# Mutating a nanobody against a YciI family protein

The target is a YciI family protein from Pseudomonadota.

Target sequence: MNANQPASPEGAPSIASFFIVIATDHPGMSEVRARVRPLHRIWLREHPGHAIYVVHGGPLLDTQGAMDGTLLVVQAAHIDDVHAFVAHDPYVQAGLFAELSVRTWEWTLGRGTS

Starting nanobody: QVQLQESGGGLVQPGGSLRLSCAASGFTSRYSVEYWVRQAPEKGLEWVSTIHGNDGSTYYADSVKGRFTVSRDNAKNTLYLQMNSLKPEDAAQYYCAKTLILDDQIWKSYRGQGTQVTVSS

Predicted structure:
Amino acid sequence: MNANQPASPEGAPSIASFFIVIATDHPGMSEVRARVRPLHRIWLREHPGHAIYVVHGGPLLDTQGAMDGTLLVVQAAHIDDVHAFVAHDPYVQAGLFAELSVRTWEWTLGRGTS
Amino acid sequence: QVQLQESGGGLVQPGGSLRLSCAASGFTSRYSVEYWVRQAPEKGLEWVSTIHGNDGSTYYADSVKGRFTVSRDNAKNTLYLQMNSLKPEDAAQYYCAKTLILDDQIWKSYRGQGTQVTVSS
């Protein structure tokens, strides 16, 4: 019995994986990011119709401490569920990112300590 | 190779209209986000409008809301921007852009060469 794992989201398949979403802003987009950020934060908590669970999220910072990217850790049964979720992120819809990657991730350290 | 070609720019008087087109060739993936950005001389890029390729949802910058309409002809793989009630502040090089999955893991953004919109009397 492994009581340390997070609860799966309602409607998730019996097997779920973790994914890292990492994205880099286009240069000169700080004003766009700031304007859209409230909608993005809502989307991280409320995404009806998407079978994913957002585990962690936050901005990436440049060497001056300004936001220039995004990192998310999400849980889903399949990478296509993550792509569908990402496609509807207000940041993606506003054209904020030059590039975005989704990678399967195995969570080994720090899991289940809550 | 993904290629984007804008057309439809030109000179228009304040209050006038233009329709920009962006023809795409190459391949589109199972997910895409298509958008217009613009750049006035010596300014940074400004996001204008977005249409989601999968469900047709549209989004607009506050500065153009109610005046501009983004649309898509799926059969022609062409993105449009209908610009009405044009203002001098709308004068810029307009670029269409497309963000799509290249492989099963990476989204990448592509941008065309742009088309110039000039608004003057």

Every structure and outcome here comes from computational prediction, and nothing has been measured in a lab.

## Step 1: D104E and S109V

Both mutations lie in the nanobody's CDR3. The backbone of D104 hydrogen-bonds to target H83, while S109 rests against target A98 and pairs with its backbone.

The variant ranks worse than the start, which remains the running best. The model cannot place it confidently, and either mutation could be responsible.

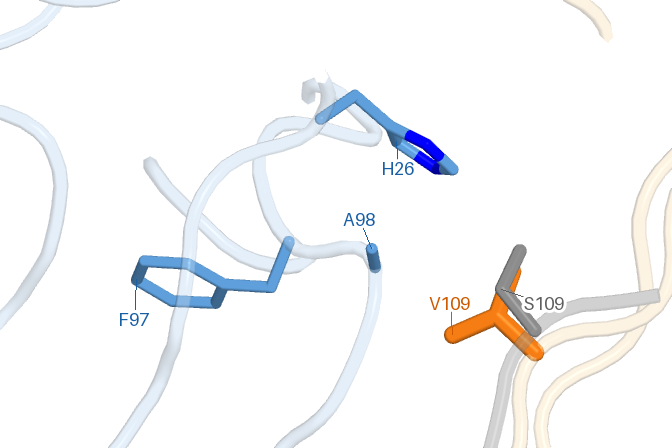
S109V near target H26, F97 and A98, with the old side chain in gray, the new one in orange and target residues in blue. These views use one predicted model apiece and draw its polar contacts as dashes; the text goes by what most predictions agree on, which may be fewer bonds.

## Step 2: T50L

T50 in CDR2 sits against target Q93 and hydrogen-bonds to its backbone.

The predicted effect is negative, and no reliable binding mode emerges. Leucine is larger and has no hydroxyl, so crowding or the missing bond may be the cause.

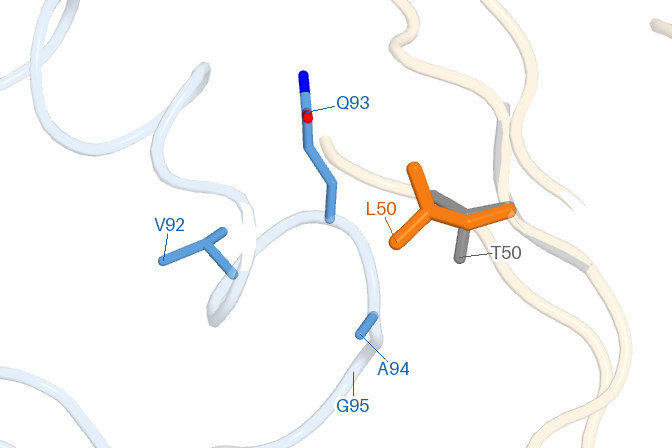
T50L overlaid on the earlier design's pose, beside target V92, Q93, A94 and G95.

## Step 3: V33M and T50N

V33 in CDR1, which touches target V92, becomes a longer methionine. T50, the partner of target Q93, becomes asparagine.

Predicted binding is reduced, with no dependable contacts to inspect. Keeping position 50 polar is not enough in this combination, though methionine could be the problem.

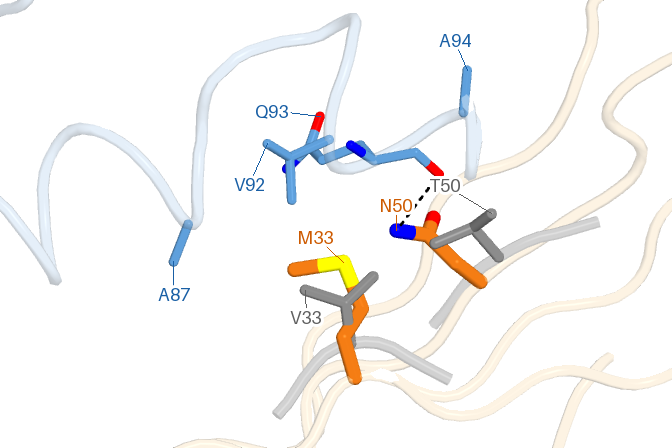
T50N and V33M with target A87, V92, Q93 and A94.

## Step 4: Y35E

Y35 in CDR1 hydrogen-bonds to target H26 and lies over target G95.

This variant ranks far worse, and its placement is uncertain. Glycine leaves backbone exposed for a flat ring to cover, a job that probably suits a charged, flexible glutamate poorly.

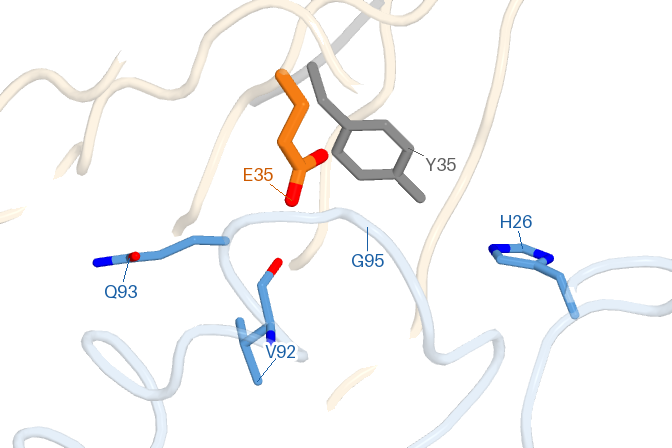
Y35E alongside target H26, V92, Q93 and G95.

## Step 5: R30K and L102D

R30 in CDR1 forms a salt bridge with target D80. L102 in CDR3 has no consistent contact with the target.

Together the mutations have a negative predicted effect and leave the binding mode unresolved. Lysine keeps the charge but has less reach, while aspartate might disturb CDR3. The two effects cannot be separated.

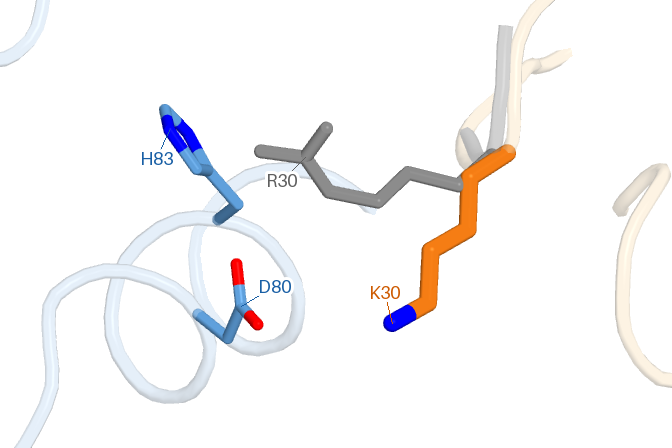
R30K near target D80 and H83.

## Step 6: Y35R and S109G

Arginine replaces the binder ring that meets target H26 and G95, and glycine replaces the serine next to target A98.

The pair ranks worse, without a trustworthy model of the complex. Losing the ring is a plausible cost, and glycine could also loosen the backbone pairing.

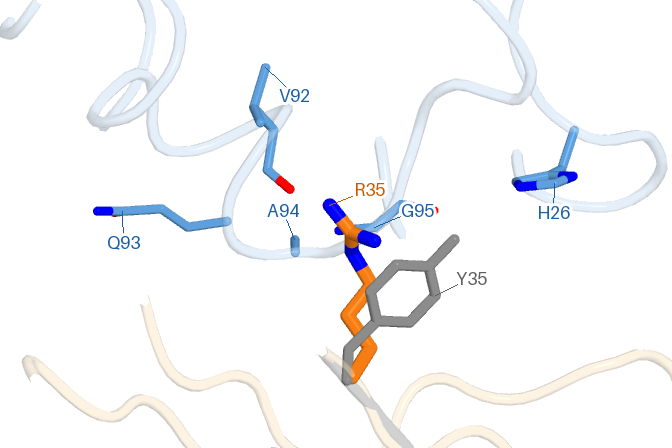
Y35R superimposed on the earlier design's pose, with target H26 and V92 through G95.

## Step 7: I101E

I101 in CDR3 leans on target H83.

Glutamate reduces predicted binding, and the new contacts are uncertain. One possibility is that a carboxylate this close to the interface gives up water without finding a good partner.

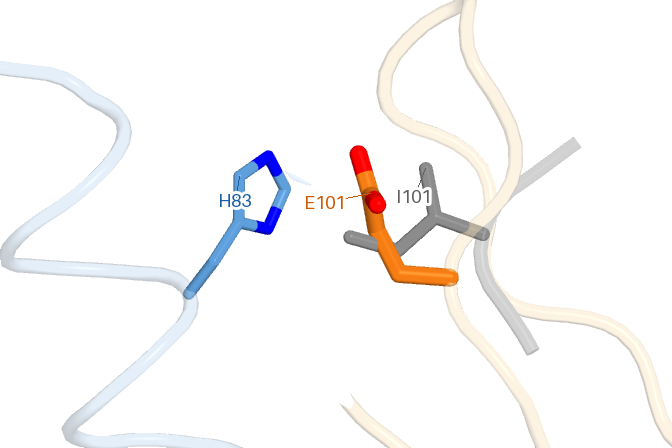
I101E beside target H83.

## Step 8: R30Y and D55N

Binder R30 pairs with the charge of target D80, whereas D55 in CDR2 only grazes target H88.

The predicted effect is negative, so the start is still the running best. No clear pose is found. Tyrosine cannot make the salt bridge, which is a reasonable suspect, but D55N may contribute.

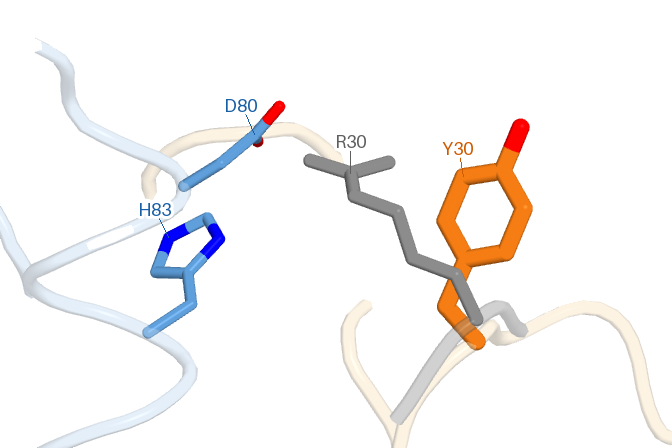
R30Y with target D80 and H83.

## Step 9: S109N

Binder S109, which contacts target A98 and pairs with its backbone, now changes alone.

Predicted binding is essentially unchanged, and the mutation is not carried forward. N109 keeps those contacts and adds packing and a hydrogen bond with target H26, while binder K108 gains a salt bridge to target E99. Extra contacts in a model do not necessarily raise its rank.

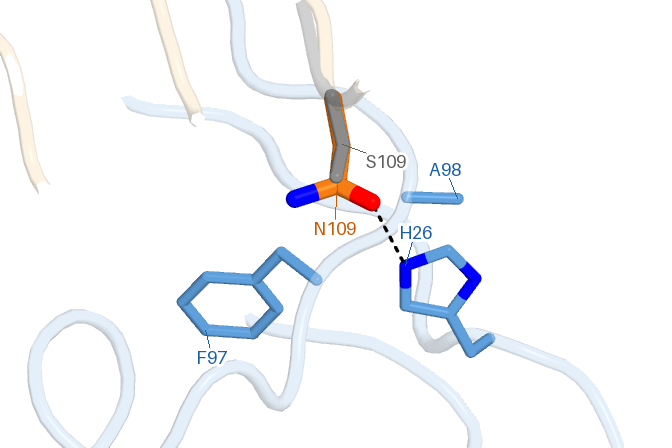
S109N among target H26, F97 and A98.

## Step 10: H52N

H52 in CDR2 hydrogen-bonds to the backbone of target A87 and presses against target H88.

The variant ranks better and becomes the running best. N52 keeps the A87 bond and now hydrogen-bonds to H88. Elsewhere, binder V33 meets target A87, binder I106 meets target S101, and binder S109 bonds to the backbone of target F97. The smaller amide may let the nanobody settle more comfortably against this helix.

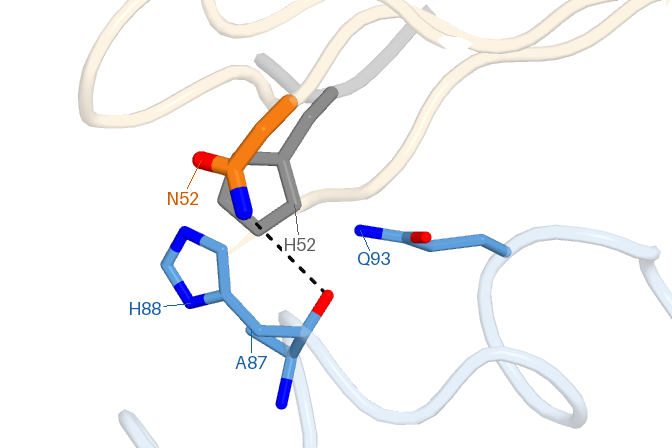
H52N next to target A87, H88 and Q93.

## Step 11: V33I and Y59F

With N52 in place, binder V33 touches target A87, V92 and Q93. Y59 in CDR2 lies against Q93 and hydrogen-bonds to it.

Relative to the new running best, predicted binding is reduced. I33 keeps A87 and Q93 but loses V92, and F59 keeps its packing without the hydrogen bond. Binder S109 also loses its bond to target F97. Either the added bulk or the missing hydroxyl could explain the drop.

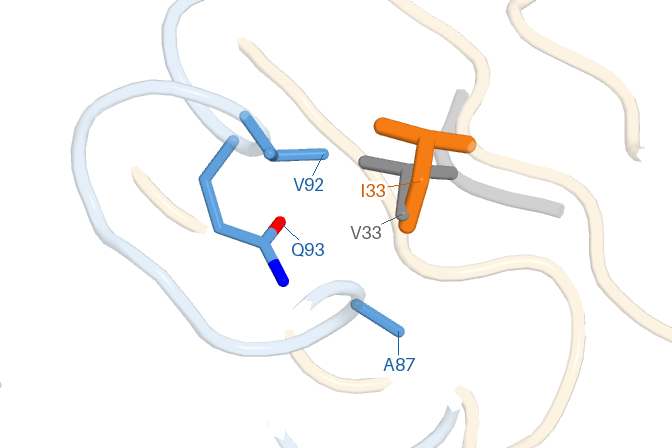
V33I facing target A87, V92 and Q93.

## Step 12: W107I

W107 in CDR3 nestles among target H83, V86, A87 and L100. It also hydrogen-bonds to H83 and pairs with the backbone of L100.

The predicted effect is strongly negative, and the nanobody has no convincing placement. Tryptophan spans a target helix and strand, and isoleucine is probably too small to do so. It also lacks a side-chain hydrogen-bond donor.

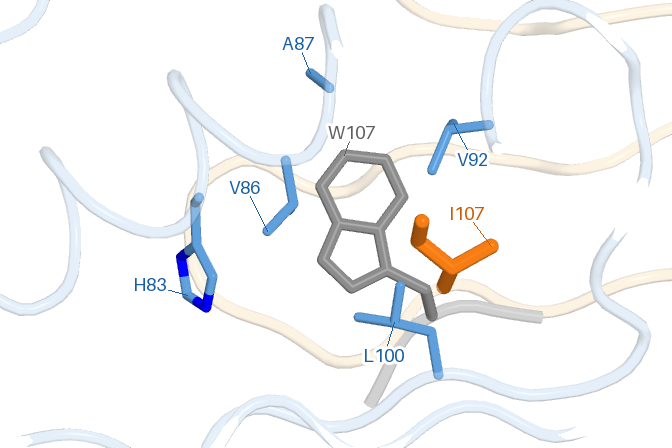
W107I with target H83, V86, A87, V92 and L100.

## Step 13: Y35R and D55P

In the running best, Y35 covers target G95 and D55 hydrogen-bonds to target H88.

This pair ranks far worse and yields no reliable contacts. That fits the other replacements of Y35, although proline also removes a hydrogen-bonding side chain and may distort CDR2.

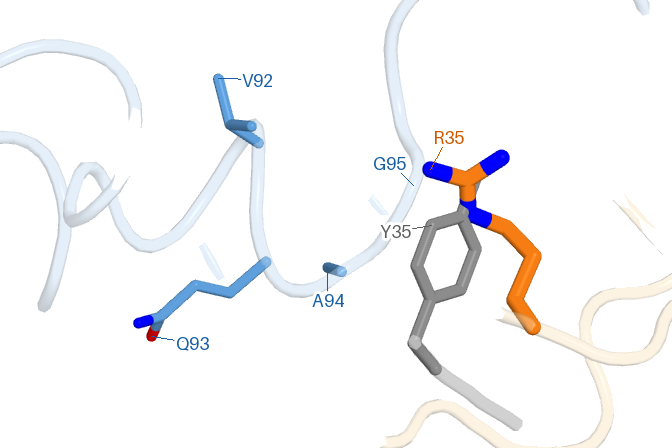
Y35R near target V92, Q93, A94 and G95.

## Step 14: D104G and W107S

Binder D104 bonds through its backbone to target H83, and binder W107 fills the space between target H83, V86, A87 and L100.

Predicted binding is greatly reduced, and the pose is unresolved. Given step 12, losing tryptophan is a likely cause, with glycine's flexibility possibly adding to it.

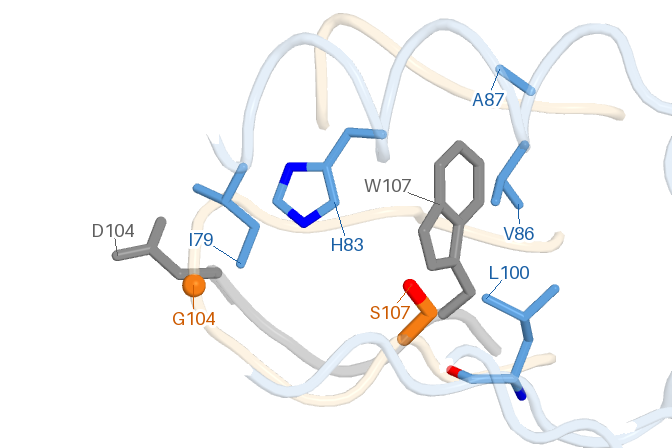
W107S and D104G with target I79, H83, V86, A87 and L100.

## Step 15: D104K

This mutation reverses the charge of binder D104, whose contact with target H83 runs through its backbone.

It ranks far worse, even though K104 keeps that bond. Binder Y35 and S109 gain hydrogen bonds to target H26. Meanwhile, binder Y31 loses its bond to the backbone of target D80, and binder V33 and L45 lose contact with target A87 and M29, respectively. The interface may shift as a whole, but the local contacts do not explain so large a drop.

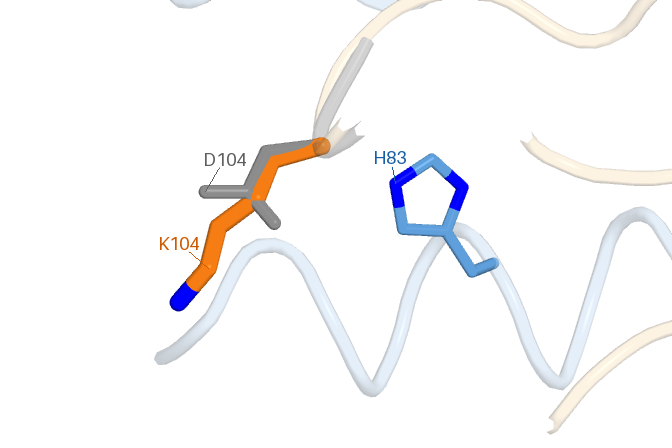
D104K beside target H83.

## Step 16: Y31G and S109R

Y31 in CDR1 lies on target H83 and A84 and bonds to the backbone of target D80. Binder S109 bonds to the backbones of target F97 and A98.

A strongly negative predicted effect follows, with no well-defined complex. Glycine removes the ring from the helix, and arginine may be too long for its site. Neither is tested alone.

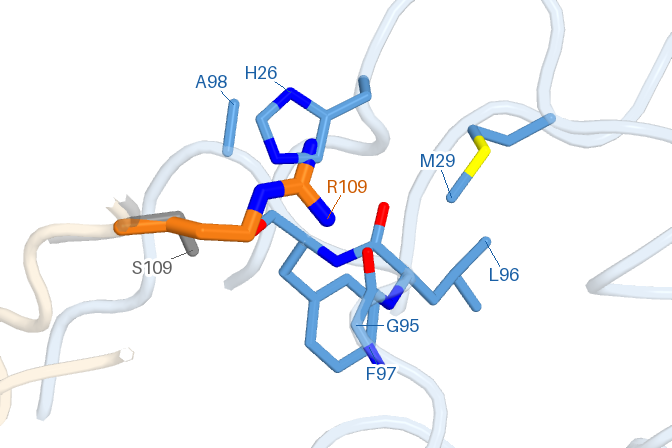
S109R laid over the earlier design's pose, with target H26, M29 and G95 through A98.

## Step 17: I101A and D103N

In CDR3, I101 touches target H83, while D103 makes no lasting contact.

Predicted binding is improved, and both mutations join H52N in the running best. A101 has no stable contact, and N103 only brushes H83. Binder S57 gains a hydrogen bond to target H88, but binder D104 now sits near the like-charged target D80. Binder Y31 loses its bond to the D80 backbone, and binder I106 leaves target S101.

These mixed changes do not clearly explain the gain. Less bulk or less negative charge may suit the loop, but neither mutation can be credited alone.

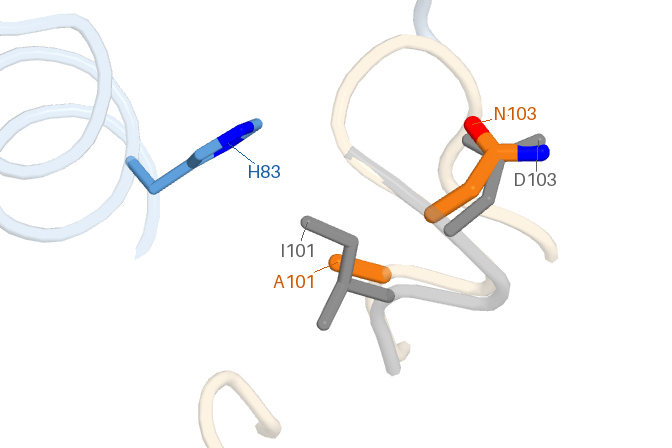
I101A and D103N around target H83.

## Step 18: Q105Y

Q105 in CDR3 pairs backbone to backbone with target V102 and rests against target R103.

The variant ranks about the same, so Q105 stays. Y105 makes the same contacts, although binder S57 loses its bond to target H88. Backbone pairing probably matters more here than the choice between these side chains.

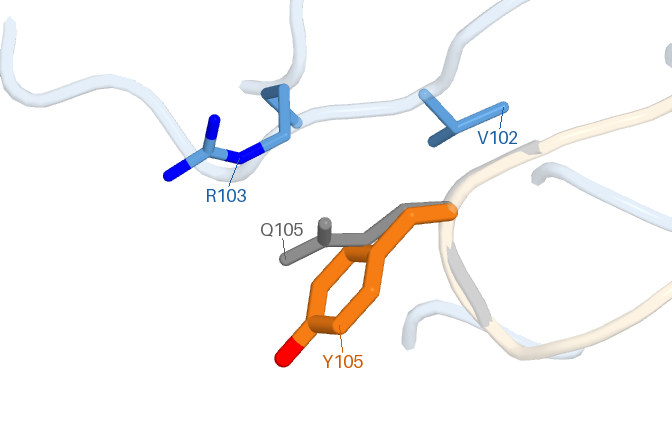
Q105Y along target V102 and R103.

## The design with H52N, I101A and D103N

The overall best is the design from step 17. It ranks far better than the start, and its predicted interface is moderately confident.

Final sequence: QVQLQESGGGLVQPGGSLRLSCAASGFTSRYSVEYWVRQAPEKGLEWVSTINGNDGSTYYADSVKGRFTVSRDNAKNTLYLQMNSLKPEDAAQYYCAKTLALNDQIWKSYRGQGTQVTVSS

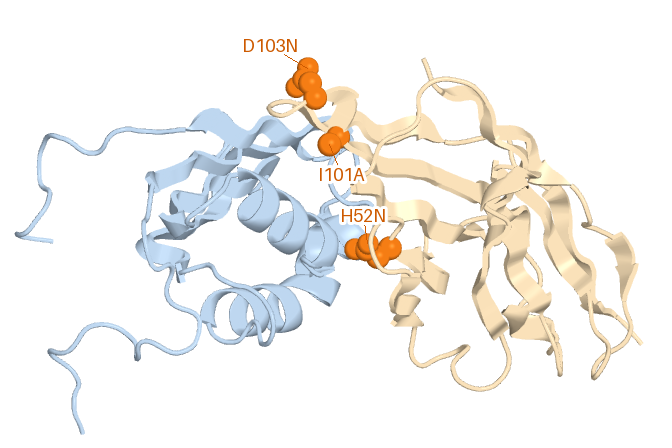
The whole final complex, with the target in pale blue, the binder in pale orange and side chains that differ from the start as orange spheres.

## What this target wants from a binder

The predictions favor a CDR3 that pairs with the target's strand, using the backbones of binder positions 105, 107 and 109 against target V102, L100 and A98. Position 107 needs a large side chain, with tryptophan reaching across to the helix at target H83. Position 105 accepts glutamine or tyrosine, and 109 accepts serine or asparagine.

They also favor tyrosine at binder position 35 over target G95, a small polar threonine at 50 against target Q93, and asparagine at 52 beside target H88. Binder A101 and N103 are favored as a pair. Keeping binder R30, Y31, V33, D55 and Y59 looks sensible, though that evidence comes only from double mutants.

The clearest things to avoid in the binder, according to the predictions, are shrinking W107, replacing Y35 with a charged residue and putting lysine at 104. Leucine at 50 and glutamate at 101 carry smaller but distinct predicted costs.